Researcher: Which surface of the target does the binder cover?

Modeller: In the model, it covers a largely hydrophobic patch of beta strands, an acidic loop beside it and part of the C-terminal tail. The target is the molybdopterin synthase sulfur carrier subunit from a Planctomycetota bacterium, and the binder is a nanobody. All structures and outcomes here are computed predictions, untested by experiment.

Researcher: The target sequence is: MTQDKTLKIRVLFFALAHELAGENSIEIEMAAAATAADAEEELKRRYDWLGTTLSSYRIAVDEEFAGGDTPLRDGSEVAIIPPVSGG

The starting nanobody is: QVQLVESGGGLVQPRGSLRLSCAASGFISLILFISWYRQAPGKEREMVSTIFRKKESANYSDSVKGRFTISRDNAKNTVYLHMNSLKPEDTAVYYCNAVLFSDSPWGQGTQVTVSS

Predicted complex (target, then binder):
């Protein structure tokens, strides 16, 4: 059965996350019922610095700050946003 | 590179109103969101309000919710903080901050003083 639906999402990396990832964004495929927490778990599998070196950050989905239960949809933009440094 | 300039601060009476402006210039299309922060004497800088660039979804700290409104004028590349029902506790230097991929620049700040 090759007709199971998946979601393609774009992950955006800001500030220290951008520095550690080495790129602005990636595209990843997720299960059709995926949430922000599922995306975060997948990113931790791909990047050993997420949740370790970078231990404090927020997630936004489609330009809204999001909790882990936030559902994703095809074309969702998931932003990884570390805290800003004071000036 | 993005530059931010705050304006609109001043001295105001309790229960008064004030509008702060944060004018953005440079590579502004790369901004994810702009936030207002404030820093009172002897205190840590704290987030006040945030607005995302494209969706204009807004967030507020509990201390200002219901009294402050953040908005954006796309034609002027300016974010506003509309402050109502001001209290002496709102006295602070107000800063705007923009979040981009590789940079998070700050403005120079604008002083708001609410008389006691």
């Amino acid at each position: 059965m090759t007709q199971d639906k998946t979601l393609k999402i774009r992950v955006l990396f800001f500030a220290l996350a951008h520095e550690l990832a080495g790129e602005n964004s990636i595209e990843i495929e997720m299960a059709a019922a995926a949430t922000a927490a599922d995306a975060e778990e997948e990113l931790k599998r791909r990047y050993d610095w997420l949740g370790t070196t970078l231990s404090s950050y927020r997630i936004a989905v489609d330009e809204e700050f999001a909790g882990g239960d936030t559902p994703l949809r095809d074309g969702s933009e998931v932003a990884i946003i570390p805290p800003v440094s004071g000036g | 590179q993005v530059q931010l300039v705050e304006s609109g601060g001043g001295l105001v009476q309790p229960r008064g109103s004030l509008r702060l402006s944060c004018a953005a210039s440079g590579f502004i299309s790369l901004i994810l969101f702009i936030s207002w922060y404030r820093q009172a004497p002897g205190k840590e800088r704290e987030m006040v309000s945030t607005i995302f660039r494209k969706k204009e979804s807004a967030n507020y700290s509990d201390s200002v919710k219901g009294r402050f409104t953040i908005s954006r004028d796309n034609a002027k590349n300016t974010v506003y903080l509309h402050m109502n029902s001001l209290k002496p506790e709102d006295t602070a230097v107000y800063y705007c901050n923009a979040v981009l991929f590789s940079d998070s620049p700050w403005g120079q700040g604008t002083q708001v003083t609410v008389s006691s």

Numbering runs sequentially along each chain, with no antibody scheme. Each mutant is compared with the working design, the best so far. What does L100T do in the binder's CDR3?

Modeller: It is predicted to be beneficial and becomes the working design. Leucine only grazes target F14 and A15, whereas T100 forms a backbone-to-backbone hydrogen bond with A15. Binder F101 also trades its packing against target H18 for a backbone hydrogen bond to it. Since these bonds use the binder's main chain, any effect of threonine is probably indirect, through how this version of the loop settles.

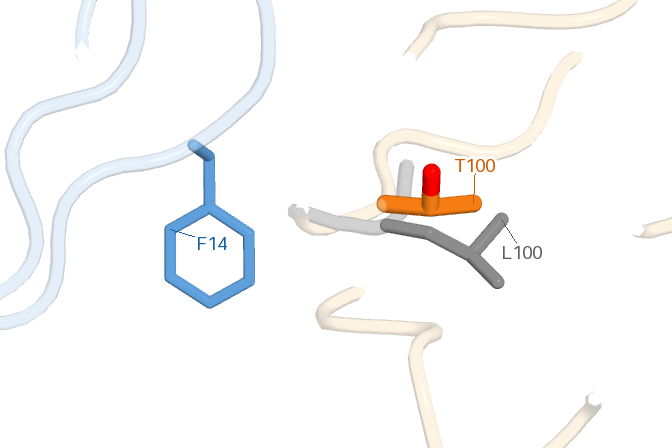
Binder L100T near target F14, with the old side chain gray, the new one orange and the target blue. The close-ups each come from a single predicted structure, whose polar contacts are dashed; the text counts only contacts that most of the models share.

Researcher: What about F33L/F52K/N59R, across CDR1 and CDR2?

Modeller: It ranks far worse. In the working design, binder F33 lies against target F65 and I81, binder F52 covers target A60, E63, E64 and F65, and binder N59 also meets F65. The mutant cannot be placed reliably, so its contacts are unknown. Removing aromatic rings and adding positive charges around target F65 plausibly disrupts a hydrophobic cluster, but no single substitution can be blamed.

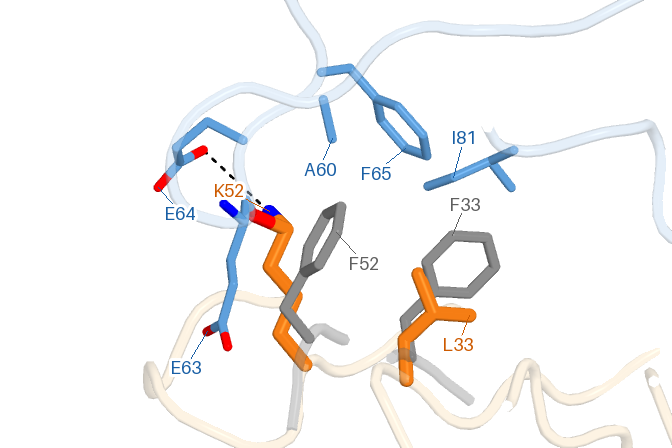
Binder F52K and F33L with target A60, E63, E64, F65 and I81.

Researcher: And F52V/K54R, both in CDR2?

Modeller: This mutant is far inferior by the score, and its position on the target is uncertain. Binder K54 rests against target E63 and makes a backbone hydrogen bond to it, which arginine could in principle preserve. Valine is much shorter than phenylalanine and probably cannot span target A60 to F65, although the pair does not isolate that effect.

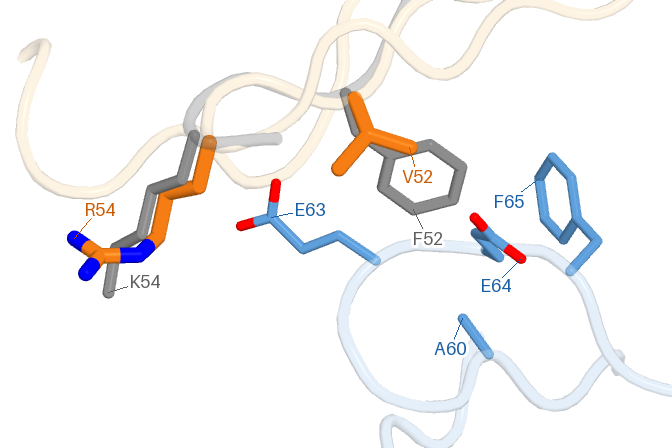
Binder F52V/K54R laid onto the earlier design's pose, with target A60, E63, E64 and F65.

Researcher: How does F52L/F101N fare, in CDR2 and CDR3?

Modeller: It is predicted to be strongly deleterious, with no dependable pose. Binder F101 normally lies against target L12, F14 and N24, while its backbone bonds to A15 and H18. Asparagine offers that partly greasy surface a small polar group, and leucine at binder position 52 lacks a flat ring. Either change could contribute.

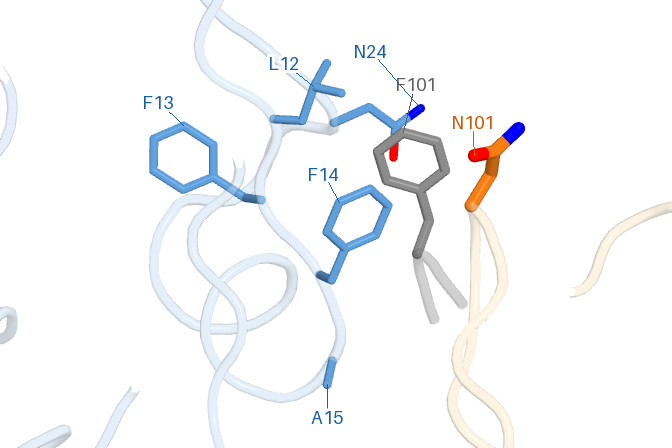
Binder F101N with target L12, F13, F14, A15 and N24.

Researcher: What does K54R do alone?

Modeller: It is predicted to be neutral, so the working design keeps lysine. Arginine preserves the packing and backbone bond with target E63 and adds salt bridges to target E63 and E77. Surface charge pairs often barely repay the cost of shedding water, which may apply here. The result also points to F52V as the damaging part of F52V/K54R.

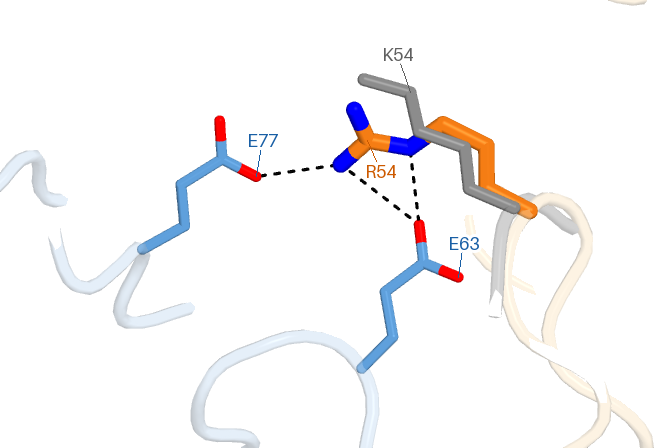
Binder K54R with target E63 and E77.

Researcher: What about N97I, at the base of CDR3?

Modeller: It ranks worse and is dropped. Both asparagine and isoleucine sit against target V84, so the contacts do not explain the loss. Matching a hydrophobic target residue with a hydrophobic side chain is not automatically an improvement.

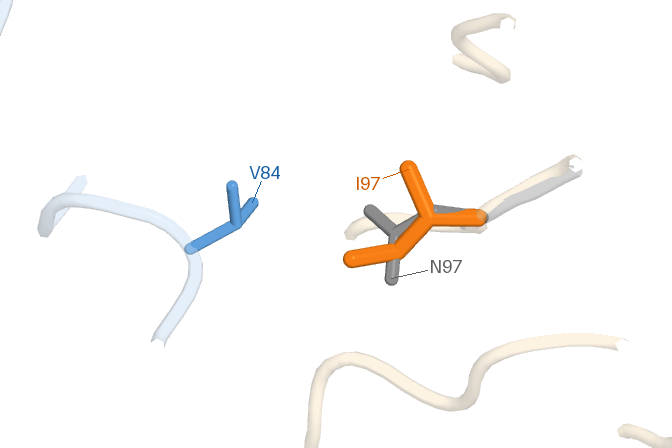
Binder N97I with target V84.

Researcher: And F52M by itself, in CDR2?

Modeller: It is predicted to be very harmful. With phenylalanine, this position contacts target A60, E63, E64 and F65; with methionine, the binder has no trustworthy placement. Methionine is hydrophobic and fairly large, but flexible. I infer that this site needs the shape of a rigid, flat ring as well as its greasiness.

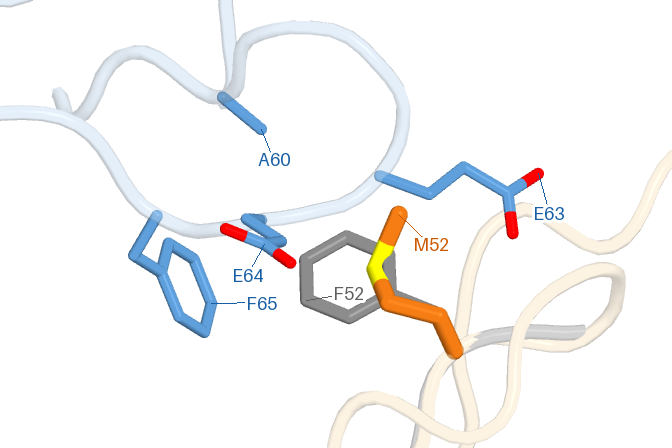
Binder F52M laid onto the earlier design's pose, with target A60, E63, E64 and F65.

Researcher: What happens with F52V/F101L?

Modeller: It ranks far worse, and the modelled complex is unreliable. Smaller aliphatic groups replace both the CDR2 ring beside target F65 and the CDR3 ring beside target L12 and F14. Given the other results at binder position 52, valine could account for the drop, so this says little about leucine at 101.

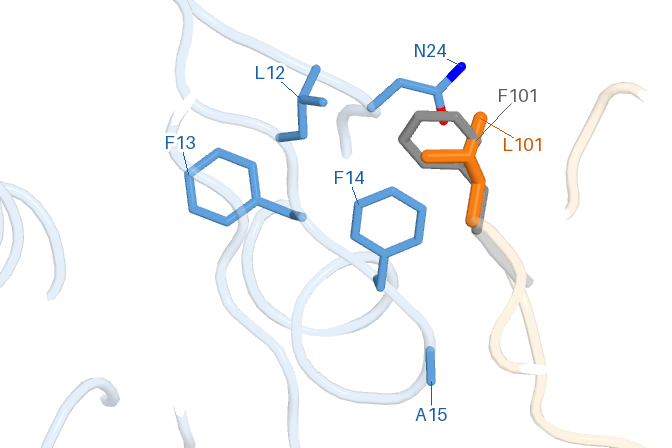
Binder F101L laid onto the earlier design's pose, with target L12, F13, F14, A15 and N24.

Researcher: How about V99L/F101M/D103G, all in CDR3?

Modeller: This mutant is superior by the score, and all three substitutions enter the working design. Binder L99 keeps valine's contact with target F14 and also reaches I81. Binder M101 retains the packing against target L12, F14 and N24 and the backbone bonds to A15 and H18, while adding packing against H18. Binder position 103 only brushes target A15, before and after, and binder N97 loses contact with target V84. Fuller coverage of the hydrophobic patch may explain the gain, but the credit belongs to the set.

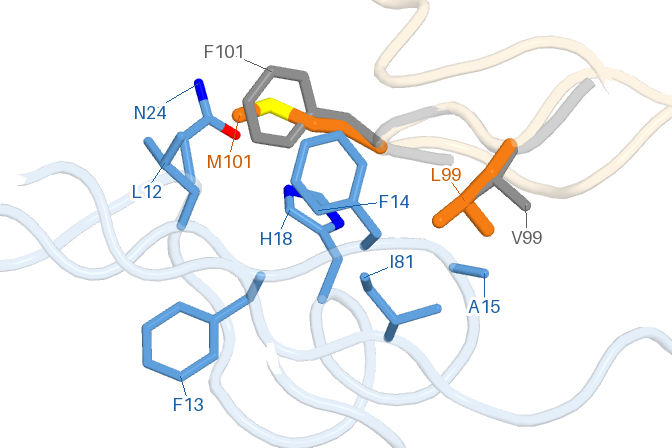
Binder F101M and V99L with target L12, F13, F14, A15, H18, N24 and I81.

Researcher: From there, what does M101F/G103M do in the same loop?

Modeller: It is predicted to be deleterious and is not kept. Phenylalanine lies against the same target residues as methionine, but the backbone bond to target H18 disappears, as does the one between binder T100 and target A15. Binder M103 finds no lasting partner, though binder N97 regains target V84. Either the bulkier ring or the loss of glycine's flexibility might shift the loop's backbone.

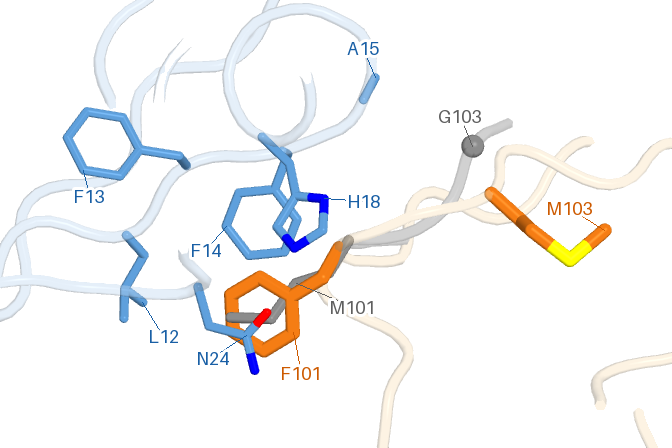
Binder M101F/G103M with target L12, F13, F14, A15, H18 and N24.

Researcher: And L32N/T100Y/M101I, in CDR1 and CDR3?

Modeller: It is far inferior by the score, with no pose firm enough to read. In the working design, binder L32 touches target F14, E63 and I81, so asparagine would put a polar amide in mostly nonpolar surroundings. Bulky tyrosine and beta-branched isoleucine also arrive where the binder's backbone bonds to target A15. Any of these could be costly.

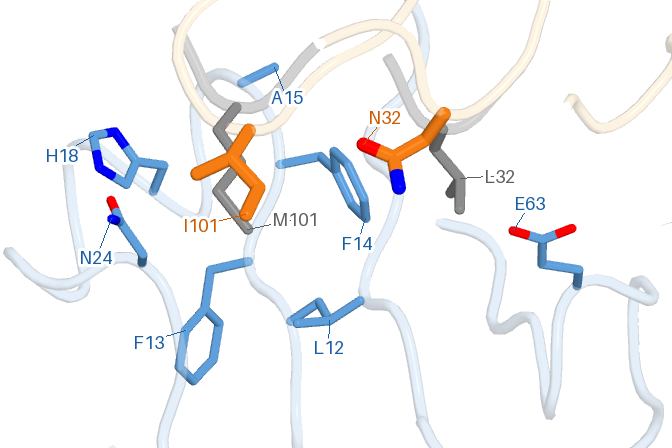
Binder M101I and L32N with target L12, F13, F14, A15, H18, N24 and E63.

Researcher: What about L32M/F52Y/S104N, with a substitution in each CDR?

Modeller: The prediction is strongly harmful, and the new contacts cannot be assigned. Tyrosine keeps the ring at binder position 52 but adds a hydroxyl, which may not fit near target A60 and F65. Methionine alters the shape that binder position 32 presents to target F14 and I81, while binder S104 has no stable contact to lose. Tyrosine is a reasonable suspect, but its effect is not isolated.

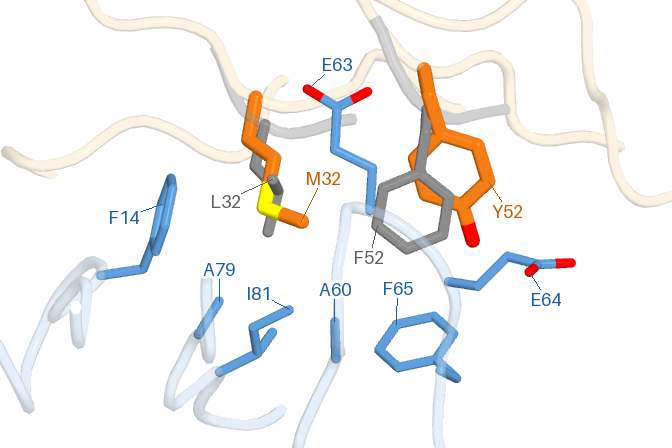
Binder L32M and F52Y with target F14, A60, E63, E64, F65, A79 and I81.

Researcher: How does L32P/L99P/M101Y compare, in CDR1 and CDR3?

Modeller: It ranks far worse, and no convincing arrangement emerges. Both binder leucines normally meet target F14 and I81. Proline would shorten their reach, restrict the backbone and remove its amide hydrogen, so loop shape and packing may both suffer. Tyrosine might also crowd the place binder M101 occupies beside target H18.

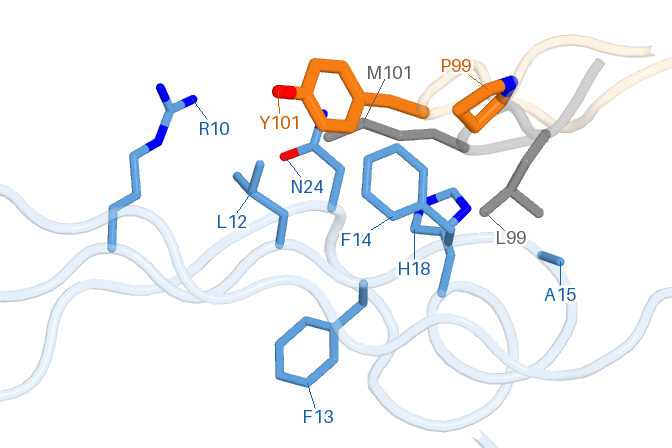
Binder M101Y and L99P with target R10, L12, F13, F14, A15, H18 and N24.

Researcher: What of S57T/M101Q, in CDR2 and CDR3?

Modeller: It is predicted to be harmless but no better, so the working design stays. Binder T57 keeps serine's hydrogen bond to the backbone of target E63 and adds contact with E64. Binder Q101 loses methionine's packing against target L12, keeps the other contacts and gains hydrogen bonds to the backbone of target F13 and N24. Binder K55 also gains one to the backbone of target D62. The new polar contacts may roughly offset the lost hydrophobic one.

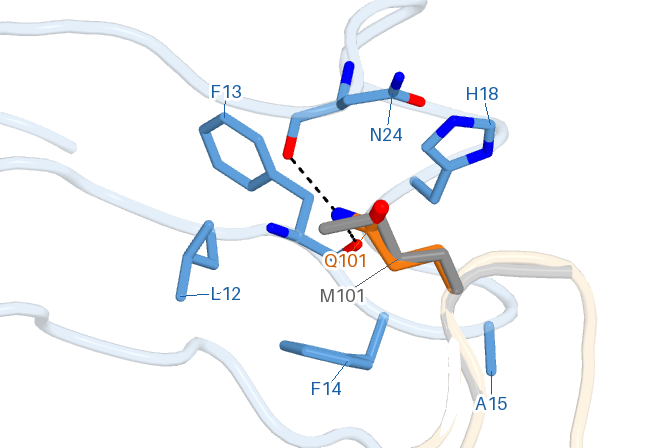
Binder M101Q with target L12, F13, F14, A15, H18 and N24.

Researcher: And L30G/R53L, in CDR1 and CDR2?

Modeller: The pair is predicted to be helpful and joins the working design. Before and after, binder position 30 only skims target F14, and position 53 only skims target E63. The contacts do not explain the gain, and neither substitution can be credited alone.

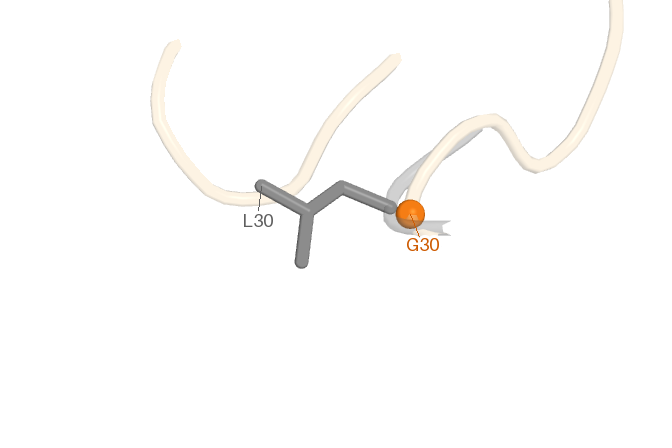
Binder L30G, with no target residue close enough to be drawn.

Researcher: What does T50N/T100L do, in CDR2 and CDR3?

Modeller: It ranks about the same and is not carried forward. Binder T50 rests against target F65, which asparagine hardly reaches. Binder L100 keeps the backbone bond to target A15, and W106 in the binder's framework gains a hydrogen bond to the backbone of target S85. These changes may be minor, or may cancel.

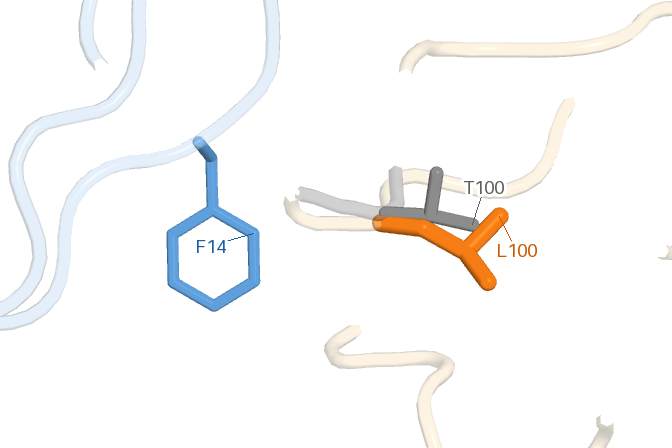
Binder T100L, from T50N/T100L, with target F14.

Researcher: And T100L alone?

Modeller: It is predicted to be neutral, so threonine stays. The backbone bond to target A15 survives, although binder T50 loses its packing against target F65. Leucine lacks that bond in the starting design but makes it here, which suggests that the substitutions adopted since then let the loop hold its position without threonine.

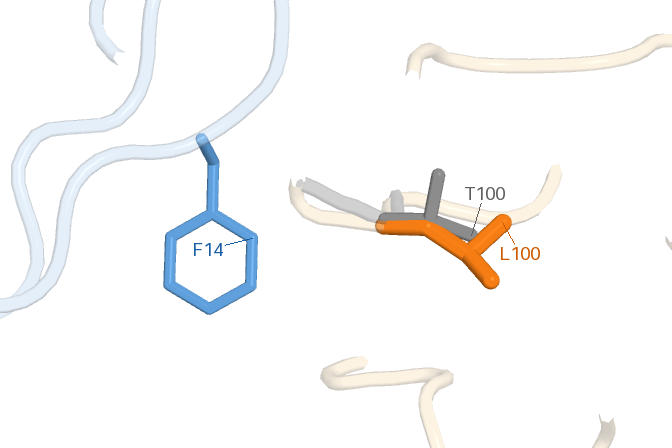
Binder T100L with target F14.

Researcher: Which design is best overall?

Modeller: The one carrying L30G/R53L/V99L/T100/F101M/D103G, where T100 comes from L100T. It ranks far better than the start, and its interface is predicted with confidence.

Its sequence is: QVQLVESGGGLVQPRGSLRLSCAASGFISGILFISWYRQAPGKEREMVSTIFLKKESANYSDSVKGRFTISRDNAKNTVYLHMNSLKPEDTAVYYCNALTMSGSPWGQGTQVTVSS

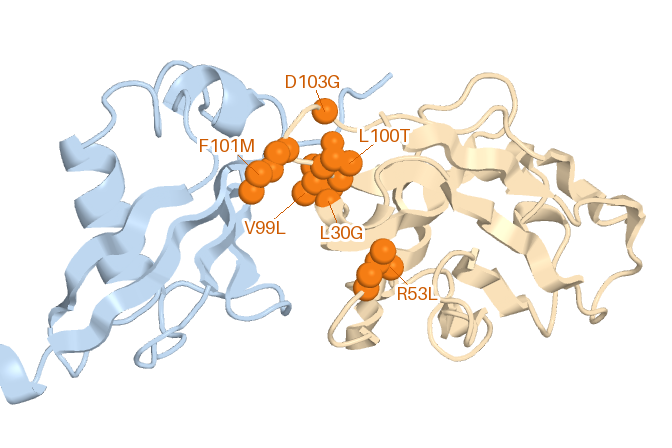
The whole final complex, with the target pale blue, the binder pale orange and side chains that differ from the start as orange spheres.

Researcher: What does this target want from a binder?

Modeller: The predictions favor phenylalanine at binder position 52, against target A60 and E63 to F65, with binder F33, T50 and N59 also gathered around F65. They favor leucines at binder positions 32 and 99 over target F14 and I81, though that evidence comes from combined substitutions. Binder Y37 and W106 cover target V84, but are never varied.

In CDR3, the favored arrangement bonds the backbone of binder positions 100 and 101 to target A15. Threonine or leucine serves at 100 in the final loop, and a flexible, unbranched methionine or glutamine appears to suit 101. Binder K54, K55 and S57 hydrogen-bond to target E63 in the acidic loop, where extra salt bridges from position 54 bring no predicted gain.

The predictions disfavor replacing binder F52, since every mutant lacking it ranks far worse, and they disfavor isoleucine at 97. More tentatively, they argue against a polar residue at 32, prolines at 32 and 99, and CDR3 changes that cost the backbone bonds to target A15 and H18.